User: The target is a small nuclear ribonucleoprotein from Thermoproteaceae.

Target sequence: MSNKAQQLKLPSPLKVLSKMVNKVVVARLKGDVVVRGILSIYDSCMNLVLDEAEELDKNGATKMKYGRILIRGSQIIYISSEEAAA

Starting nanobody sequence: EVQLVESGGRLVRTGGSLRLSCAASGFTESIFVAGWFRQAPGKEREVVAAIFVGSGTAWHADSVKGRFTISRDNAKNTVYLQMNSLKPEDTAVYYCAADRFAIVFLDRLDYWGQGTQVTVSS

Here is the predicted structure of the unmutated complex.
Amino acid sequence: MSNKAQQLKLPSPLKVLSKMVNKVVVARLKGDVVVRGILSIYDSCMNLVLDEAEELDKNGATKMKYGRILIRGSQIIYISSEEAAA
Amino acid sequence: EVQLVESGGRLVRTGGSLRLSCAASGFTESIFVAGWFRQAPGKEREVVAAIFVGSGTAWHADSVKGRFTISRDNAKNTVYLQMNSLKPEDTAVYYCAADRFAIVFLDRLDYWGQGTQVTVSS
Repeated sequence: MSNKAQQLKLPSPLKVLSKMVNKVVVARLKGDVVVRGILSIYDSCMNLVLDEAEELDKNGATKMKYGRILIRGSQIIYISSEEAAA
Repeated sequence: EVQLVESGGRLVRTGGSLRLSCAASGFTESIFVAGWFRQAPGKEREVVAAIFVGSGTAWHADSVKGRFTISRDNAKNTVYLQMNSLKPEDTAVYYCAADRFAIVFLDRLDYWGQGTQVTVSS
């Protein structure tokens, strides 16, 4: 009982995002789209602004350069800092 | 029909203030992001500010930080740009733009207004 209750306490997605501001992040989006860019802004709905954003192919190589993009939070499957992904 | 209509552009003196409005109509879904852009004579169009319409979180270009503020009134489906401490280099046609899609290129939003002229005199 107590172990399951402790394991149900997960860090807030917003607290995780706050530690990624101004860092390179990788976001997997719905539709098998992967984007890498510098996280400049996020909001309470997990909407993101990424600077110098690039779409990545399945091997992690740049498929397309986007520049500055905005991503609706509802499209994010997961997001991690590139430090953790490396 | 989706329409964005800017208003409020006029001649003002250096150091003056001006508020632009952008009324949106014809959207069947809520706007995700809106922004203000400007184009001065002989220059490329540049982004001035953008806002996530749902949360009100805003981004401003460095050239206008502390002087311009983007905001919105969701009940009126309207986005604003408050411009203070205006300089002659702020002279431009100002465009409102918006997008509904989940992934948006800030430099290429899908919907644009026709622009409103702002002229700042010395």

All structures and binding outcomes here are computed predictions, and none has been measured.

The first trial is A102G, in the binder's CDR3 loop. A102 lies against target R72 and Q75, and its backbone hydrogen-bonds to that of R72. Is predicted binding better after the swap, or not?

Advisor: Better, yes, in the prediction, so A102G is carried forward. Glycine keeps the backbone bond to target R72 and gives up the other contacts. The methyl group may fit awkwardly there, or glycine's flexibility may let the loop settle more comfortably.

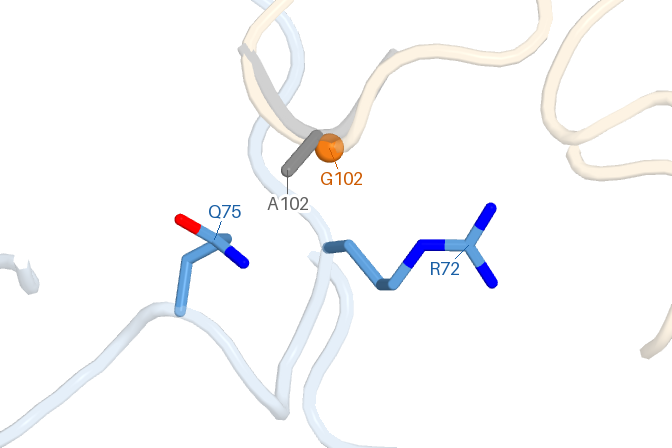
A102G beside target R72 and Q75, with the old side chain gray, the new one orange and target residues blue. In every panel, a dashed line is a polar contact in that particular model; the text goes by what most predictions agree on, which may be fewer bonds.

User: In the binder's CDR2, W59 rests against target I41 and R68. Is predicted binding diminished when W59D is added?

Advisor: Yes, predicted binding is diminished, and W59 stays. Aspartate still touches target I41 and forms a salt bridge with R68, but binder L106 loses both its backbone hydrogen bond and its packing with R68. A charge pair apparently cannot replace the broad ring, which may help hold that arginine in place.

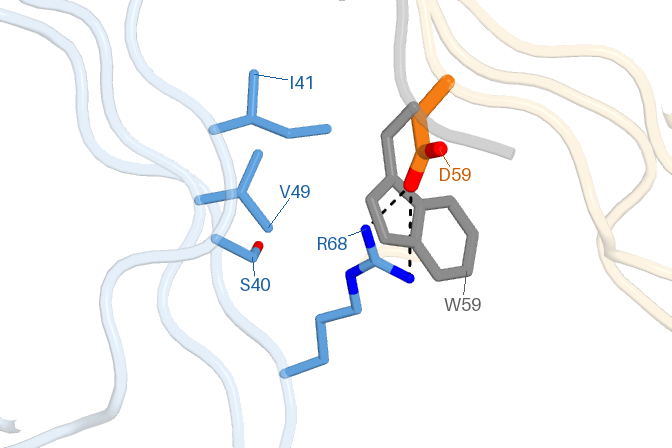
W59D with target S40, I41, V49 and R68.

User: I103, in the binder's CDR3, contacts target L29. Summarise the predicted binding consequence of I103Q.

Advisor: Greatly reduced binding is predicted, so the swap is dropped. The variant cannot be placed reliably on the target, leaving no new contacts to describe. A plausible explanation is that a polar amide is poorly suited to the hydrophobic surface around target L29.

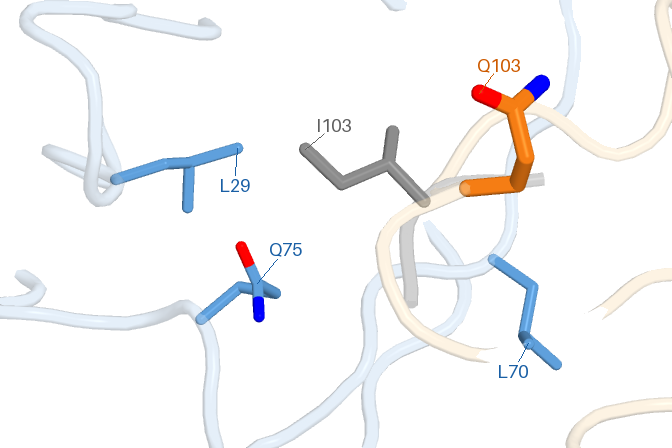
I103Q with target L29, L70 and Q75.

User: Binder G102 meets the target only through its backbone bond to R72. Does G102Y improve modelled binding, or not?

Advisor: It does not. Modelled binding is worse, and glycine remains. Tyrosine keeps that bond and leans on target R72 and Q75, while binder L106 loses its backbone bond to target R68. Accommodating the bulky ring may disturb the pairing further along CDR3.

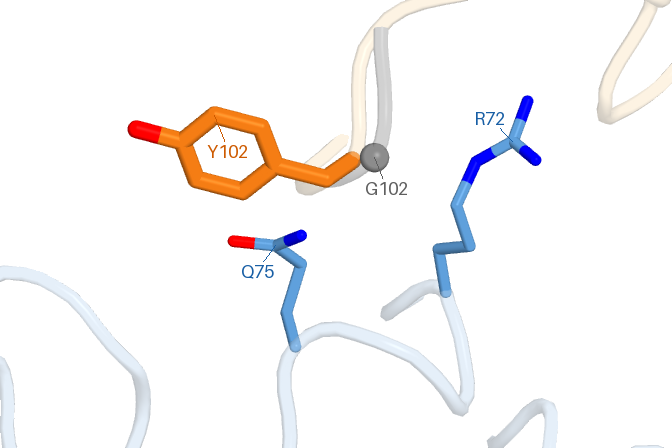
G102Y with target R72 and Q75.

User: A50, in the binder's CDR2, has no consistent contact with the target. Is binding expected to diminish with A50Q?

Advisor: Yes, it is expected to diminish, so A50 is retained. Glutamine only grazes target L70. Binder W59 shifts from target R68 toward V49 and L70, and binder L106 loses contact with L70. The longer side chain seems to displace its neighbours while adding little itself.

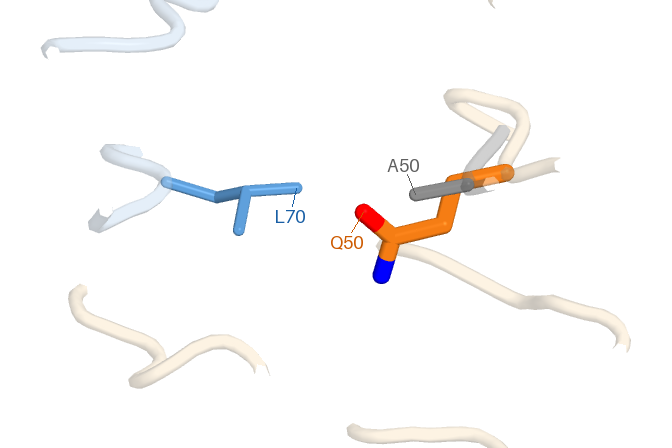
A50Q with target L70.

User: In the binder's CDR1, F32 sits against target N47, I71 and R72. What does F32Y mean for predicted binding?

Advisor: Essentially unaltered binding is predicted, and the best design so far keeps F32. Tyrosine touches and hydrogen-bonds to target R72 but leaves N47 and I71, and binder R100 loses its backbone hydrogen bond to R72. Gains elsewhere may compensate: binder F52 reaches target I71, while binder S55 and T57 hydrogen-bond to target N47 and D43, respectively.

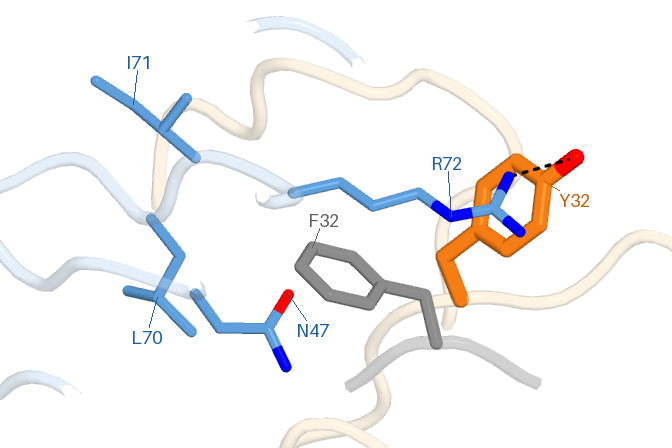
F32Y with target N47, L70, I71 and R72.

User: F105, in the binder's CDR3, lies against target Y66 and I69. Is computed binding better after F105R, or not?

Advisor: Yes, computed binding is far better, and F105R joins A102G in the best design so far. Arginine stays against target Y66 and lets go of I69. The contacts alone do not explain so large a gain. Perhaps this position is partly exposed and suits a side chain that can lie along a ring while keeping a charged tip in water.

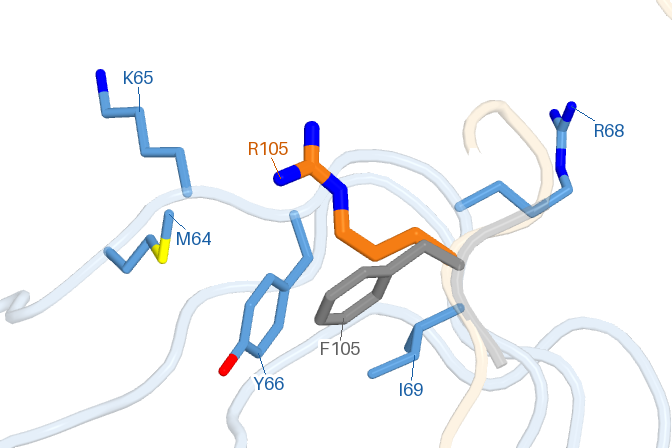
F105R with target M64, K65, Y66, R68 and I69.

User: S55, in the binder's CDR2, hydrogen-bonds to target D43. Does S55T diminish predicted binding?

Advisor: No, predicted binding is enhanced, making S55T+A102G+F105R the best design so far. Threonine preserves the hydrogen bond and also fits against target D43 and C45. Its extra methyl group probably fills a little space while the hydroxyl continues to serve the aspartate.

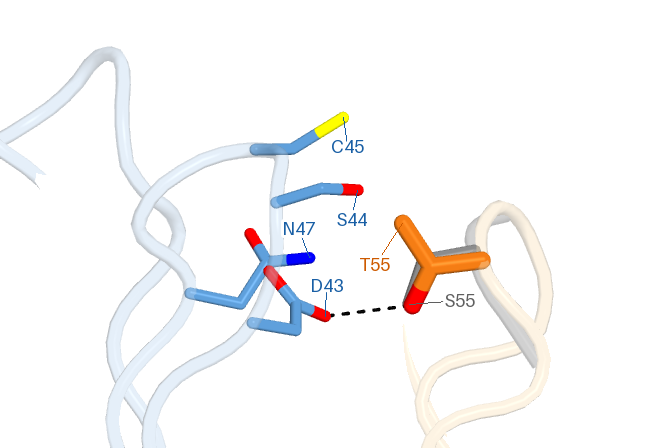
S55T with target D43, S44, C45 and N47.

User: Back at binder G102, with its backbone bond to target R72, summarise the modelled effect of G102D.

Advisor: Modelled binding is about the same, so glycine stays. Aspartate keeps the backbone bond and contacts target R72 and Q75, with a salt bridge to the former and a hydrogen bond to the latter. However, binder R100 loses its backbone bond to target R72. Given the results for alanine and tyrosine, a side chain here may carry a cost that aspartate's polar contacts merely repay.

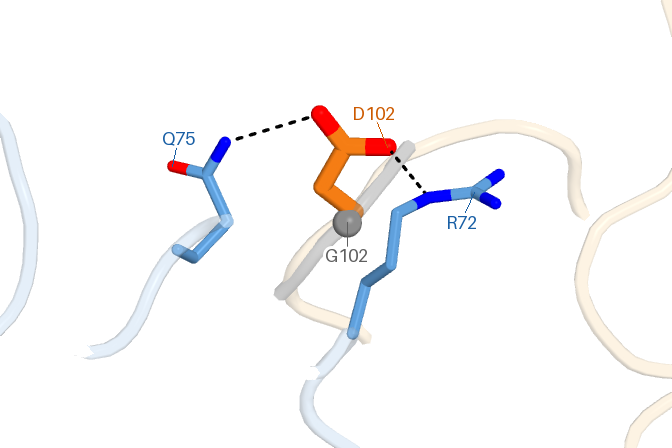
G102D with target R72 and Q75.

User: F32G removes the binder's CDR1 ring that touches target N47, I71 and R72. Is predicted binding better, or not?

Advisor: It is predicted to be far worse, and the swap is set aside. Glycine hardly reaches target R72, and binder I103 loses a contact it has with target Q75. Binder F52 picks up target I71 and R72, but that apparently cannot make up for the missing ring.

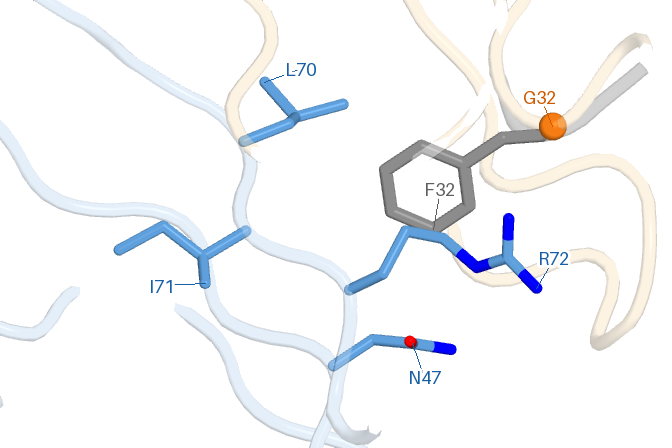
F32G with target N47, L70, I71 and R72.

User: In the best design so far, binder I103 touches target L29, I69 and Q75. Is computed binding diminished in the I103V variant?

Advisor: No, computed binding is about level, and I103 is kept. Valine holds on to target L29 and Q75 and trades I69 for I71. Set beside the glutamine result, this suggests that a branched hydrophobic side chain matters here more than its exact length.

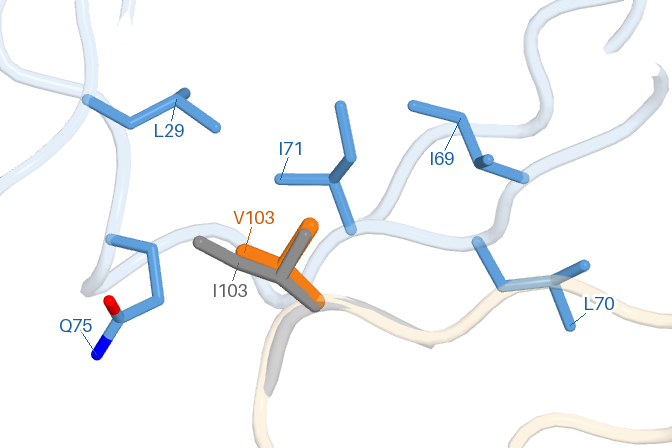
I103V with target L29, I69, L70, I71 and Q75.

User: G54, in the binder's CDR2, makes no lasting target contact. What is the predicted consequence of G54D?

Advisor: Binding is predicted to be much the same, so G54 remains. Aspartate hydrogen-bonds to target N47 but brings its negative charge near target D43, and these effects may cancel. Meanwhile, contact with target I69 passes from binder I103 to binder R105.

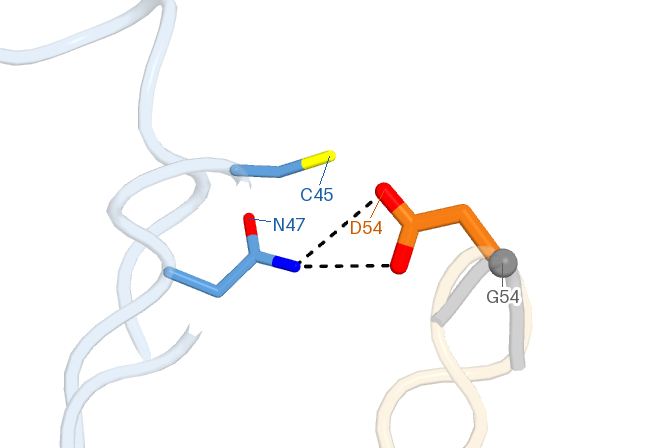
G54D with target C45 and N47.

User: F32E puts an acidic side chain where binder F32 meets target N47, I71 and R72. Is modelled binding better for it, or not?

Advisor: No, modelled binding is far worse, and F32 stays. Glutamate lies against target R72 and forms a salt bridge with it, but loses N47 and I71. Binder R100 also loses its backbone bond to R72. Although binder F52 gains target I71 and R72, and binder W59 gains target V49, the site seems to need the ring's coverage more than a complementary charge.

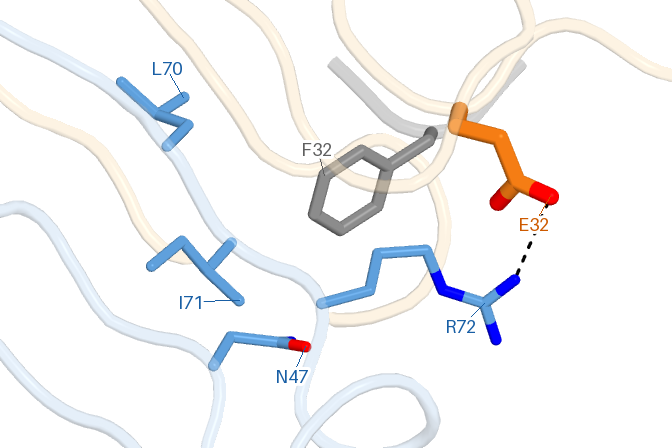
F32E with target N47, L70, I71 and R72.

User: Next door in the binder's CDR1, V33 touches target L70. Is binding expected to weaken with V33L?

Advisor: Yes, it is expected to weaken sharply, so valine is retained. Leucine still touches target L70, but binder F32 loses target N47, and binder R100 loses its backbone bond to target R72. The larger, differently branched side chain may push the surrounding loops out of position.

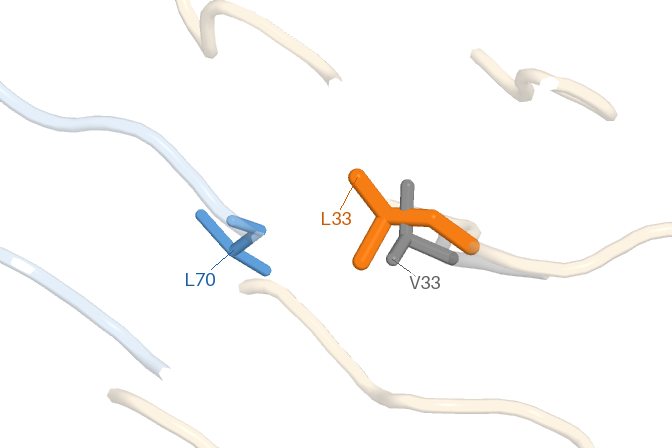
V33L with target L70.

User: This trial makes F32Y in the design carrying S55T+A102G+F105R, where binder F32 still contacts target N47, I71 and R72. Summarise the predicted consequence.

Advisor: Reduced binding is predicted, and phenylalanine stays. Tyrosine again touches and hydrogen-bonds to target R72 alone, binder F52 gains target I71, and binder R100 loses its bond to R72. This time binder I103 also loses target I69, and no extra CDR2 hydrogen bonds appear. That may be why a swap that is neutral in the earlier design carries a cost here.

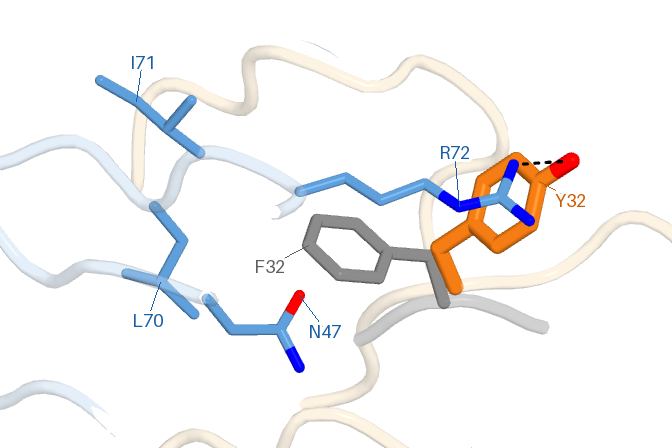
F32Y with target N47, L70, I71 and R72.

User: F32L offers an aliphatic side chain in place of the binder's ring against target N47, I71 and R72. Is predicted binding better, or not?

Advisor: Not better: it is predicted to be far worse, so the swap is dropped. Leucine reaches only target R72. Once more, binder F52 picks up target I71 and binder R100 loses its backbone bond to R72. Hydrophobic character alone appears insufficient without phenylalanine's flat shape and reach.

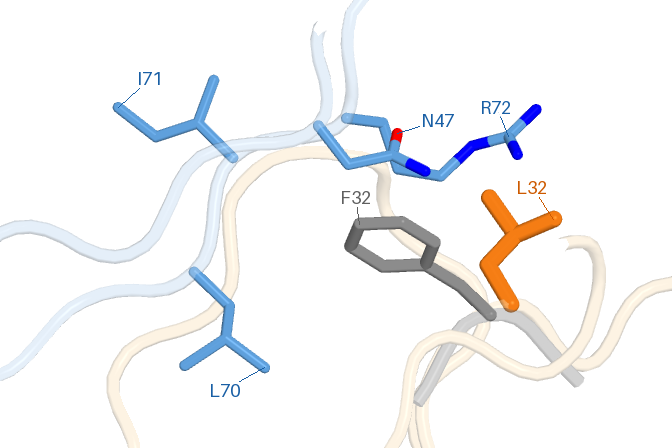
F32L with target N47, L70, I71 and R72.

User: V104, in the binder's CDR3, hydrogen-bonds to target L70, backbone to backbone. Does V104I diminish computed binding?

Advisor: Yes, computed binding is diminished, and V104 stays. Isoleucine keeps the same backbone bond, so the contacts offer no explanation. Its extra carbon might crowd the binder's own loop.

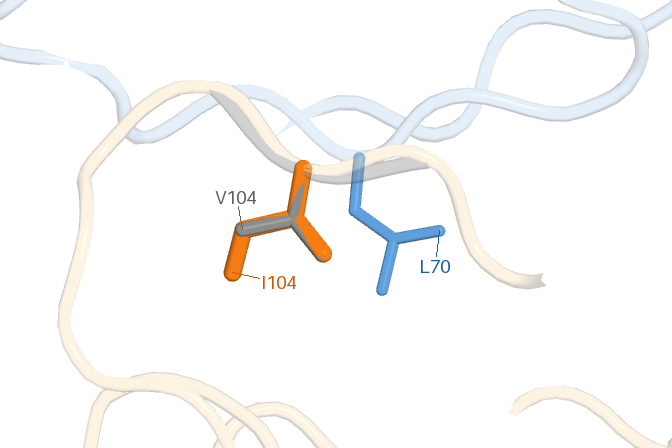
V104I with target L70.

User: Which design is best overall?

Advisor: It is S55T+A102G+F105R, which has a confidently modelled interface and is predicted to bind far better than the starting nanobody.

Its sequence: EVQLVESGGRLVRTGGSLRLSCAASGFTESIFVAGWFRQAPGKEREVVAAIFVGTGTAWHADSVKGRFTISRDNAKNTVYLQMNSLKPEDTAVYYCAADRFGIVRLDRLDYWGQGTQVTVSS

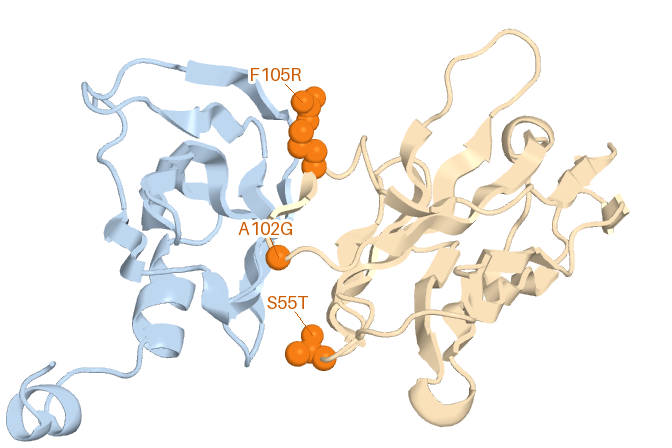
The whole final complex, with the target pale blue, the binder pale orange and the side chains that differ from the start as orange spheres.

User: What does this target want from a binder?

Advisor: The predictions favor a CDR3 that runs alongside the target's strand, with the backbones of binder G102, V104 and L106 bonded to those of target R72, L70 and R68, respectively. Binder R100 adds a backbone bond to target R72. Within this loop they favor glycine at 102, with aspartate tolerated, isoleucine or valine at 103 against target L29, and valine at 104. At binder position 105, beside target Y66, they strongly prefer arginine to phenylalanine.

Around that pairing, they favor closely fitted nonpolar side chains: binder F32 across target N47, I71 and R72, the compact binder V33 on target L70, and binder W59 over target I41 and R68. Binder F52 covers target N47, L48, V49 and L70, though no swap tests it. Target D43 takes hydrogen bonds from binder T55 and T57, with threonine preferred to serine at 55.

In the binder, the predictions argue against trading the rings at 32 or 59 for salt bridges, shrinking F32 or adding a hydroxyl to it, and placing a polar amide at 103. They also disfavor a large ring at 102 and extra bulk at 33, 50 or 104. A new contact tends to bring no predicted gain when it comes at the expense of CDR3's backbone hydrogen bonds to the target.